User: My binder covers a surface of a DUF3310 domain-containing protein from Spartinivicinus where strands bearing nonpolar and charged side chains lie alongside helices and loops. It is a 65-residue minibinder.

Target: FLCDIYYWRYYLFNCNSGEERSLNFNIGDVVAPKDSYFDNAYREGITPSLHRNRVYKVADTSPRAVHLEGEGIYFSGHFETISENTSSEATVEKAIQYKFNEPDYFKELEQYVDSTYSQHYASKGVQTAELIFADAQRGLHYTLSNIVKYADRFGKKDGKNRQDLLKIAHYTIHALHCLDKLEDNNG

Starting binder: MSKEEAERILREVAEEVARNSKSLAEARKKYLDAMVKVADALGLSEFQLEAIAAQYEPIVEKYRQ

How do they meet?

Expert: The binder's second and third helices cover target Ile73 and Phe75, while its first lies against target Trp8, Arg9 and Phe13. All structures and binding outcomes here are computed, not measured.

User: What happens with arginine 8 to asparagine, glutamate 12 to tyrosine and alanine 34 to methionine in the binder?

Expert: This candidate is predicted to impair binding. Met34 reaches target Trp8 and Tyr11 as well as Leu12, and Tyr12 adds target Arg9, but Asn8 has no lasting contact and binder Val13 and Val17 leave target Phe13. No single mutation can be blamed.

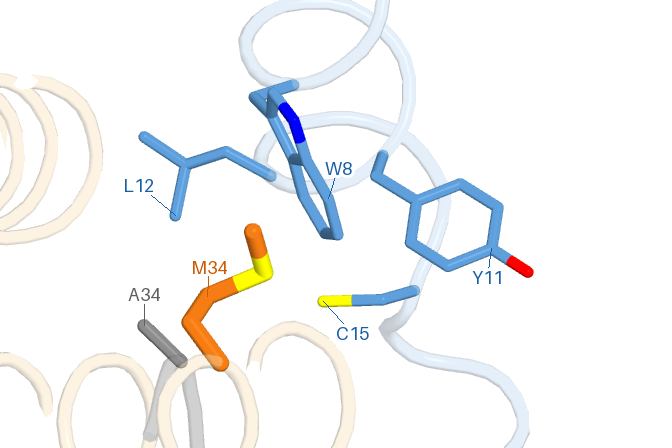
Alanine 34 to methionine near target Trp8, Tyr11 and Leu12, with the old side chain gray, the new orange and target residues blue. Here and below, any dashes link polar atoms that lie close in one sampled model; only those that persist from model to model count as bonds in the text.

User: And isoleucine 9 to histidine, lysine 29 to alanine and aspartate 40 to proline?

Expert: Predicted affinity is far lower, with no reliable placement of the binder. Originally Ile9 touches target Trp8, while Lys29 and Asp40 form salt bridges with target Asp60 and Arg64. Removing both charges may contribute, as may putting proline in a helix.

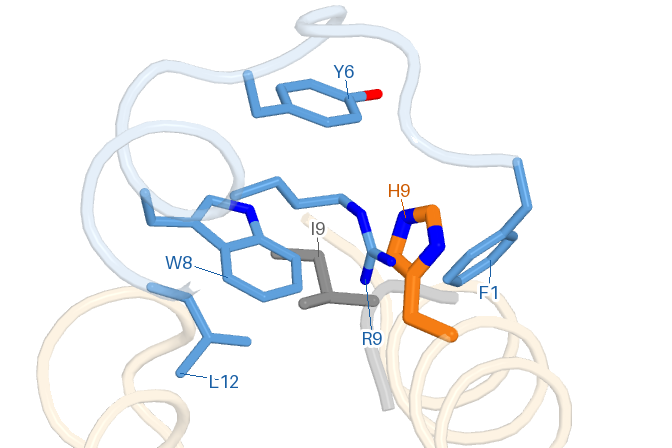
Isoleucine 9 to histidine near target Trp8 and Arg9.

User: What about lysine 37 to aspartate with phenylalanine 47 to leucine?

Expert: The pair is predicted to improve binding and becomes the running best. Asp37 gives up hydrogen bonds to the target backbone but still touches target Leu12. In the third helix, Leu47 keeps phenylalanine's target partners Tyr37, Asn40, Ala41, Glu44 and His78, losing only Ile46. This candidate alone cannot separate the two effects.

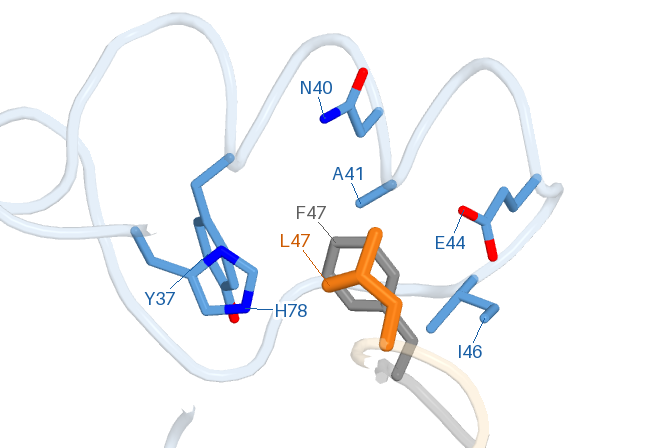
Phenylalanine 47 to leucine among target Tyr37, Glu44 and His78.

User: From there, valine 36 to glycine?

Expert: It is predicted to be damaging. Valine rests against target Arg64 and Phe75, whereas glycine offers only a backbone hydrogen bond to that arginine. Lost packing and a floppier second helix are plausible causes.

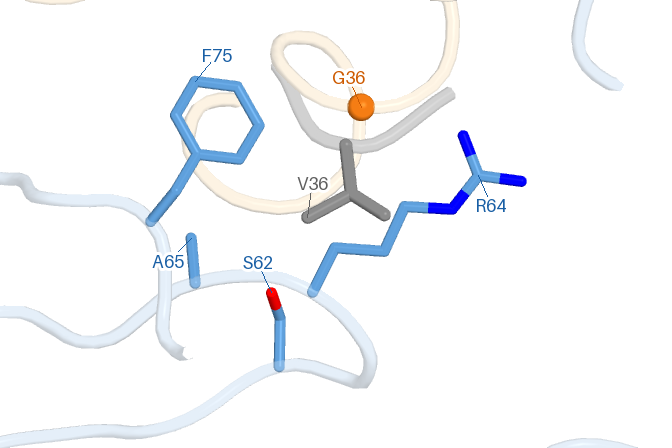
Valine 36 to glycine beside target Arg64 and Phe75.

User: How do arginine 8 to glutamine, glutamate 50 to arginine and glutamate 57 to isoleucine fare?

Expert: They are predicted to impair binding severely, leaving the bound arrangement uncertain. Arg8 and Glu57 have little target contact, but Glu50 hydrogen-bonds to target His78 and the Phe75 backbone. Arginine cannot accept hydrogen bonds as glutamate does, making it the likeliest culprit, though unproven.

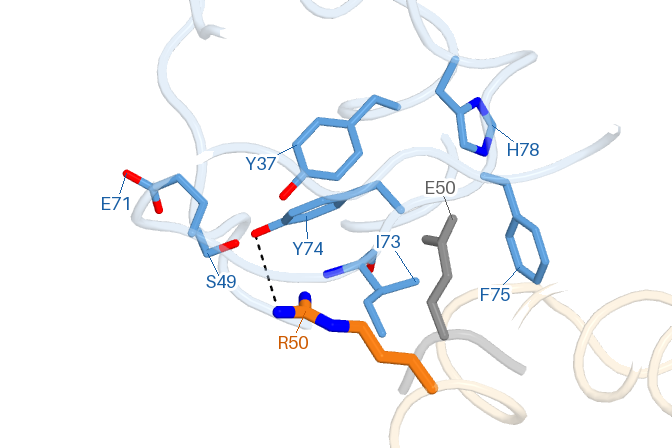
Glutamate 50 to arginine near target Tyr74, Phe75 and His78.

User: And methionine 35 to glutamine alone?

Expert: Predicted affinity falls sharply, and no dependable complex emerges. Met35 extends from the second helix across target Ile73, Tyr74 and Phe75. A polar amide probably suits that greasy patch poorly.

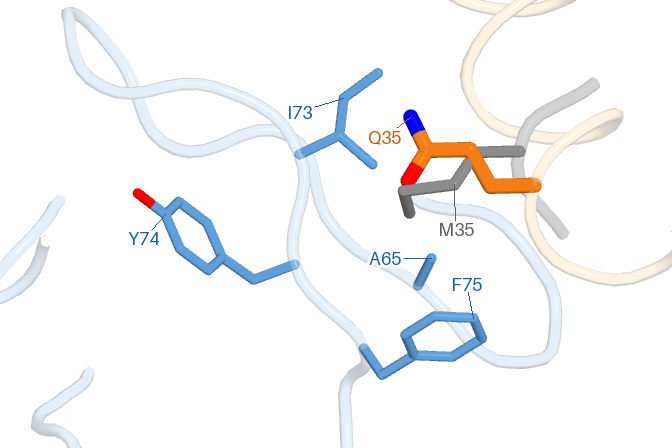
Methionine 35 to glutamine by target Ile73, Tyr74 and Phe75.

User: What does glutamate 46 to aspartate do?

Expert: It is predicted to be advantageous and joins the running best. At the start of the third helix, Asp46 keeps the contact with target Phe75 and adds a salt bridge to target Arg64. That may outweigh losses elsewhere, including the bridge from binder Lys29 to target Asp60.

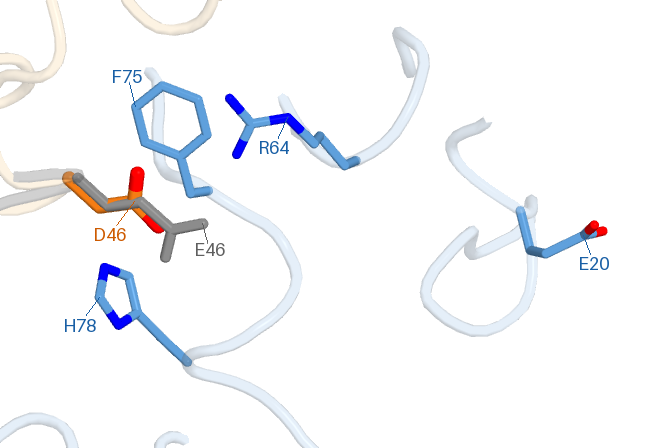
Glutamate 46 to aspartate near target Arg64 and Phe75.

User: Suppose we add isoleucine 9 to phenylalanine, leucine 10 to isoleucine and glutamate 57 to aspartate?

Expert: The combination is predicted to be highly damaging, and the binder cannot be placed with confidence. The original residues at most graze the target, so their contacts do not explain this.

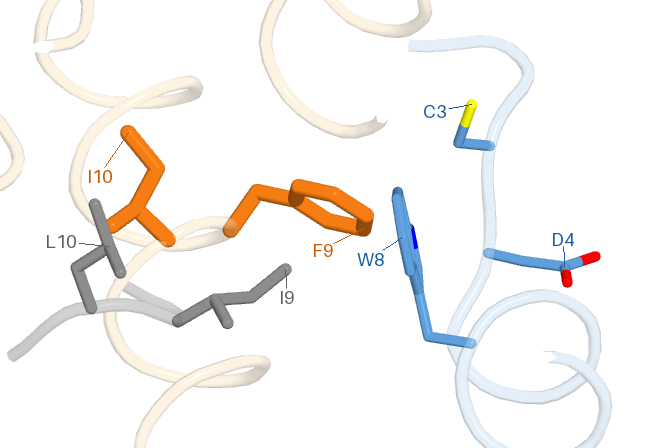
Isoleucine 9 to phenylalanine and leucine 10 to isoleucine, with target Cys3, Asp4 and Trp8.

User: What about changing leucine 47 to phenylalanine again?

Expert: Predicted affinity is much lower. The ring regains target Ile46, but binder Met35 loses target Tyr74. This isolates a preference for leucine in the running best, perhaps because the bulkier ring shifts how the helices sit.

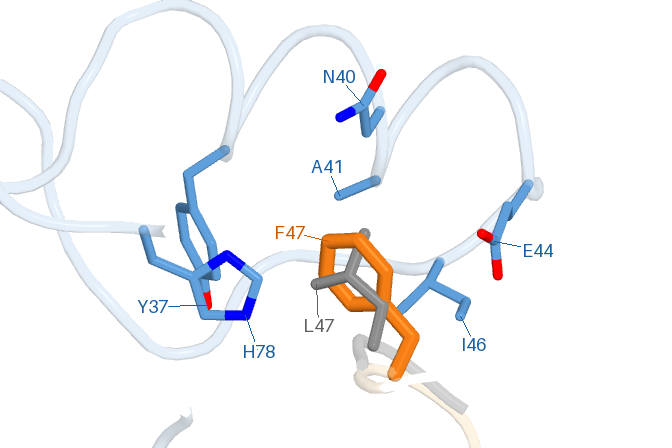
Leucine 47 to phenylalanine among target Tyr37, Ile46 and His78.

User: And alanine 39 to tyrosine?

Expert: That is predicted to impair binding greatly. Either residue touches target Phe75, but with tyrosine, binder Asp46 loses its bridge to target Arg64. There may be little room at this second-helix position.

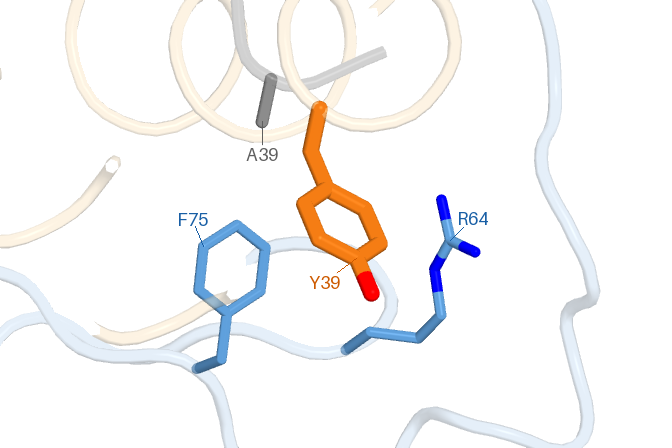
Alanine 39 to tyrosine beside target Arg64 and Phe75.

User: How about leucine 24 to alanine with aspartate 46 to glutamate?

Expert: Predicted affinity is lower. Position 24 has no stable target contact either way, and Glu46 here retains target Arg64 and Phe75, so the contacts offer no explanation. The direction agrees with the earlier preference for aspartate.

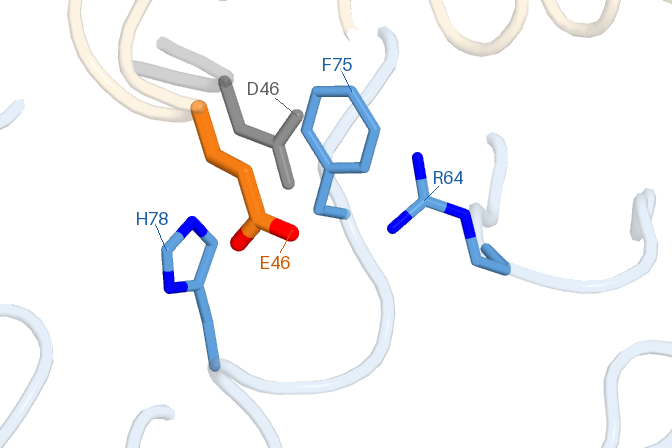
Aspartate 46 to glutamate near target Arg64 and Phe75.

User: What of lysine 29 to histidine?

Expert: It is predicted to be tolerated, with essentially no change, and is not carried forward. A hydrogen bond to the backbone of target Thr61 gives way to a hydrogen bond and packing with target Asp60, apparently an even trade.

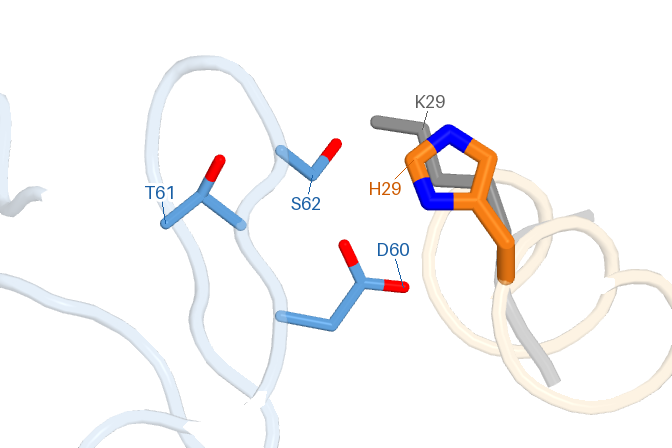
Lysine 29 to histidine by target Asp60 and Thr61.

User: And aspartate 40 to tyrosine?

Expert: This mutation is predicted to be very damaging. Tyrosine lies against target Leu12 and Arg64 but forfeits aspartate's salt bridge to that arginine. Packing seems a poor substitute for charge here.

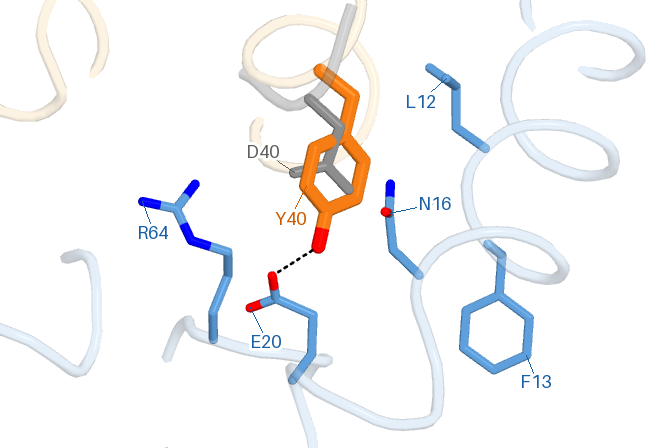
Aspartate 40 to tyrosine near target Leu12 and Arg64.

User: What follows from glutamate 16 to methionine, asparagine 20 to arginine and methionine 35 to isoleucine?

Expert: Much lower affinity is predicted. Met16 and Arg20 both gain contact with target Phe13, but Ile35 misses target Tyr74, and binder Ala53 loses target Ile73. Extra first-helix contacts may not compensate for poorer coverage of the strands, although the three effects are entangled.

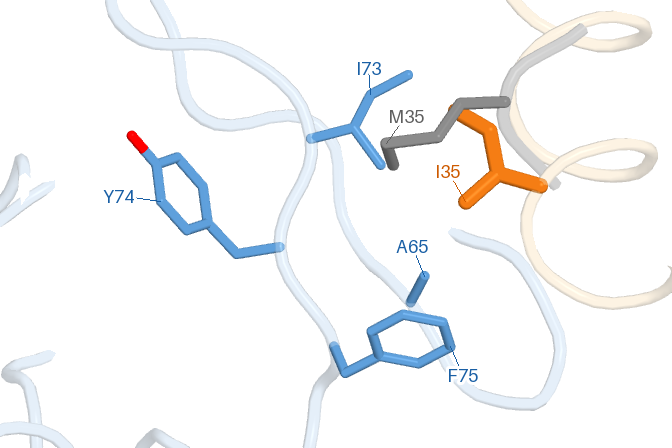
Methionine 35 to isoleucine by target Ile73, Tyr74 and Phe75.

User: How about lysine 29 to histidine, aspartate 46 to glutamate and leucine 49 to methionine?

Expert: Together they are predicted to improve binding, and all enter the running best. His29 trades target Thr61 for Gly18 and Asp60. Glu46 lacks the bridge to target Arg64 and Met49 only brushes target Phe75, which leucine packed against, while binder Val36 picks up both. Histidine alone was neutral and glutamate previously disfavored, so the gain may come from Met49 or from the combination.

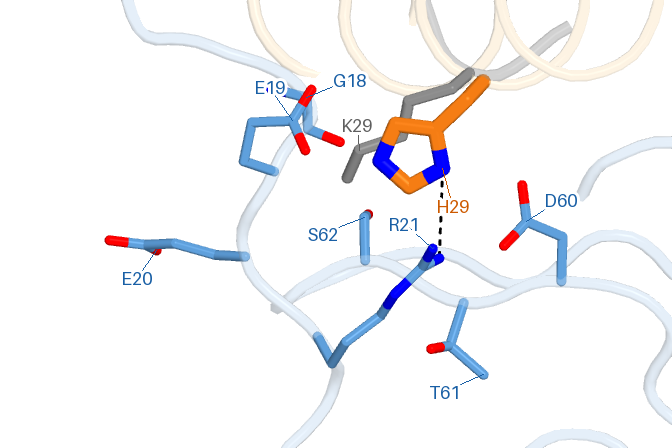
Lysine 29 to histidine near target Gly18 and Asp60, with the old binder overlaid on the new pose.

User: And leucine 32 to isoleucine?

Expert: The swap is predicted to impair binding. Leu32, in the second helix, spans target Ala65, Val66 and Ile73, whereas isoleucine keeps only the last, and binder Met35 loses target Tyr74. Branching nearer the backbone probably fits less well.

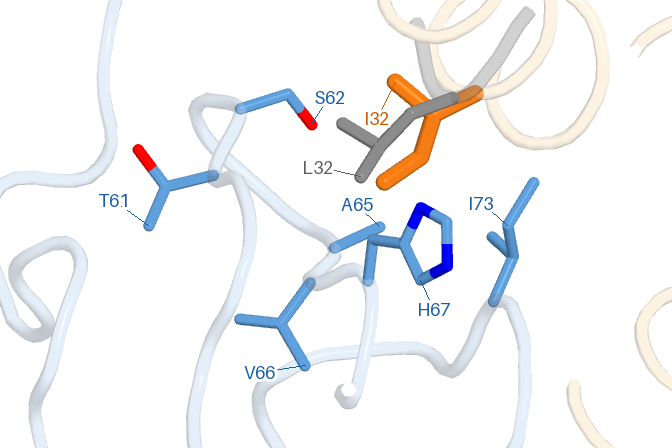
Leucine 32 to isoleucine near target Ala65, Val66 and Ile73.

User: What about methionine 35 to alanine?

Expert: Predicted affinity drops steeply. Where methionine covers target Ile73, Tyr74 and Phe75, alanine scarcely reaches the first. Being nonpolar seems insufficient without length.

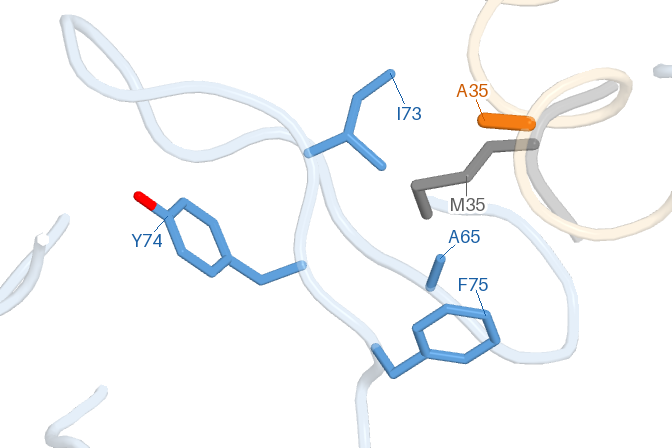
Methionine 35 to alanine by target Ile73, Tyr74 and Phe75.

User: Which design is best overall?

Expert: It carries lysine 29 to histidine, lysine 37 to aspartate, phenylalanine 47 to leucine and leucine 49 to methionine, with position 46 back at glutamate. Its predicted affinity is far higher than the starting binder's, and its interface is modelled confidently.

Final binder: MSKEEAERILREVAEEVARNSKSLAEARHKYLDAMVDVADALGLSELQMEAIAAQYEPIVEKYRQ

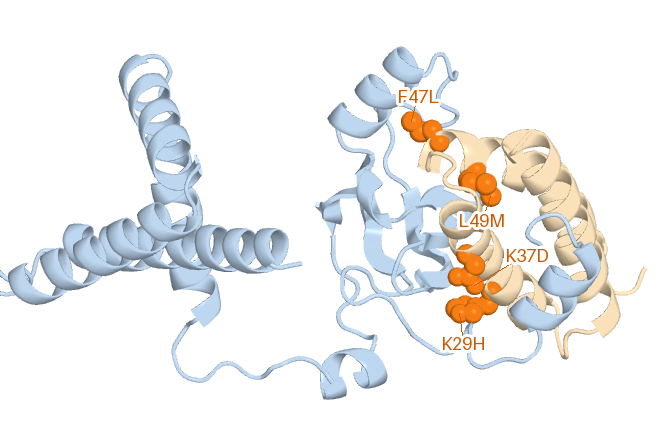
The final complex, with the target pale blue, the binder pale orange and side chains differing from the start as orange spheres.

User: What does this target want from a binder?

Expert: The predictions favor well-fitted nonpolar side chains over the target's strands: a long, flexible Met35 across target Ile73, Tyr74 and Phe75, flanked by binder Leu32 and Val36. They prefer a small residue at binder position 39, and leucine over phenylalanine at 47, against the target's helices.

Among polar contacts, they favor an acidic residue at 40 facing target Arg64, and probably Glu50 bonding to target His78 and the Phe75 backbone, though that position never changes alone. Binder position 29 accepts lysine or histidine, and either acid can serve at 46, depending on the accompanying mutations.

They argue against shortening Met35 or making it polar, against isoleucine at 32 or glycine at 36, and against aromatic bulk at 39, 40 or 47, even where it touches more of the target.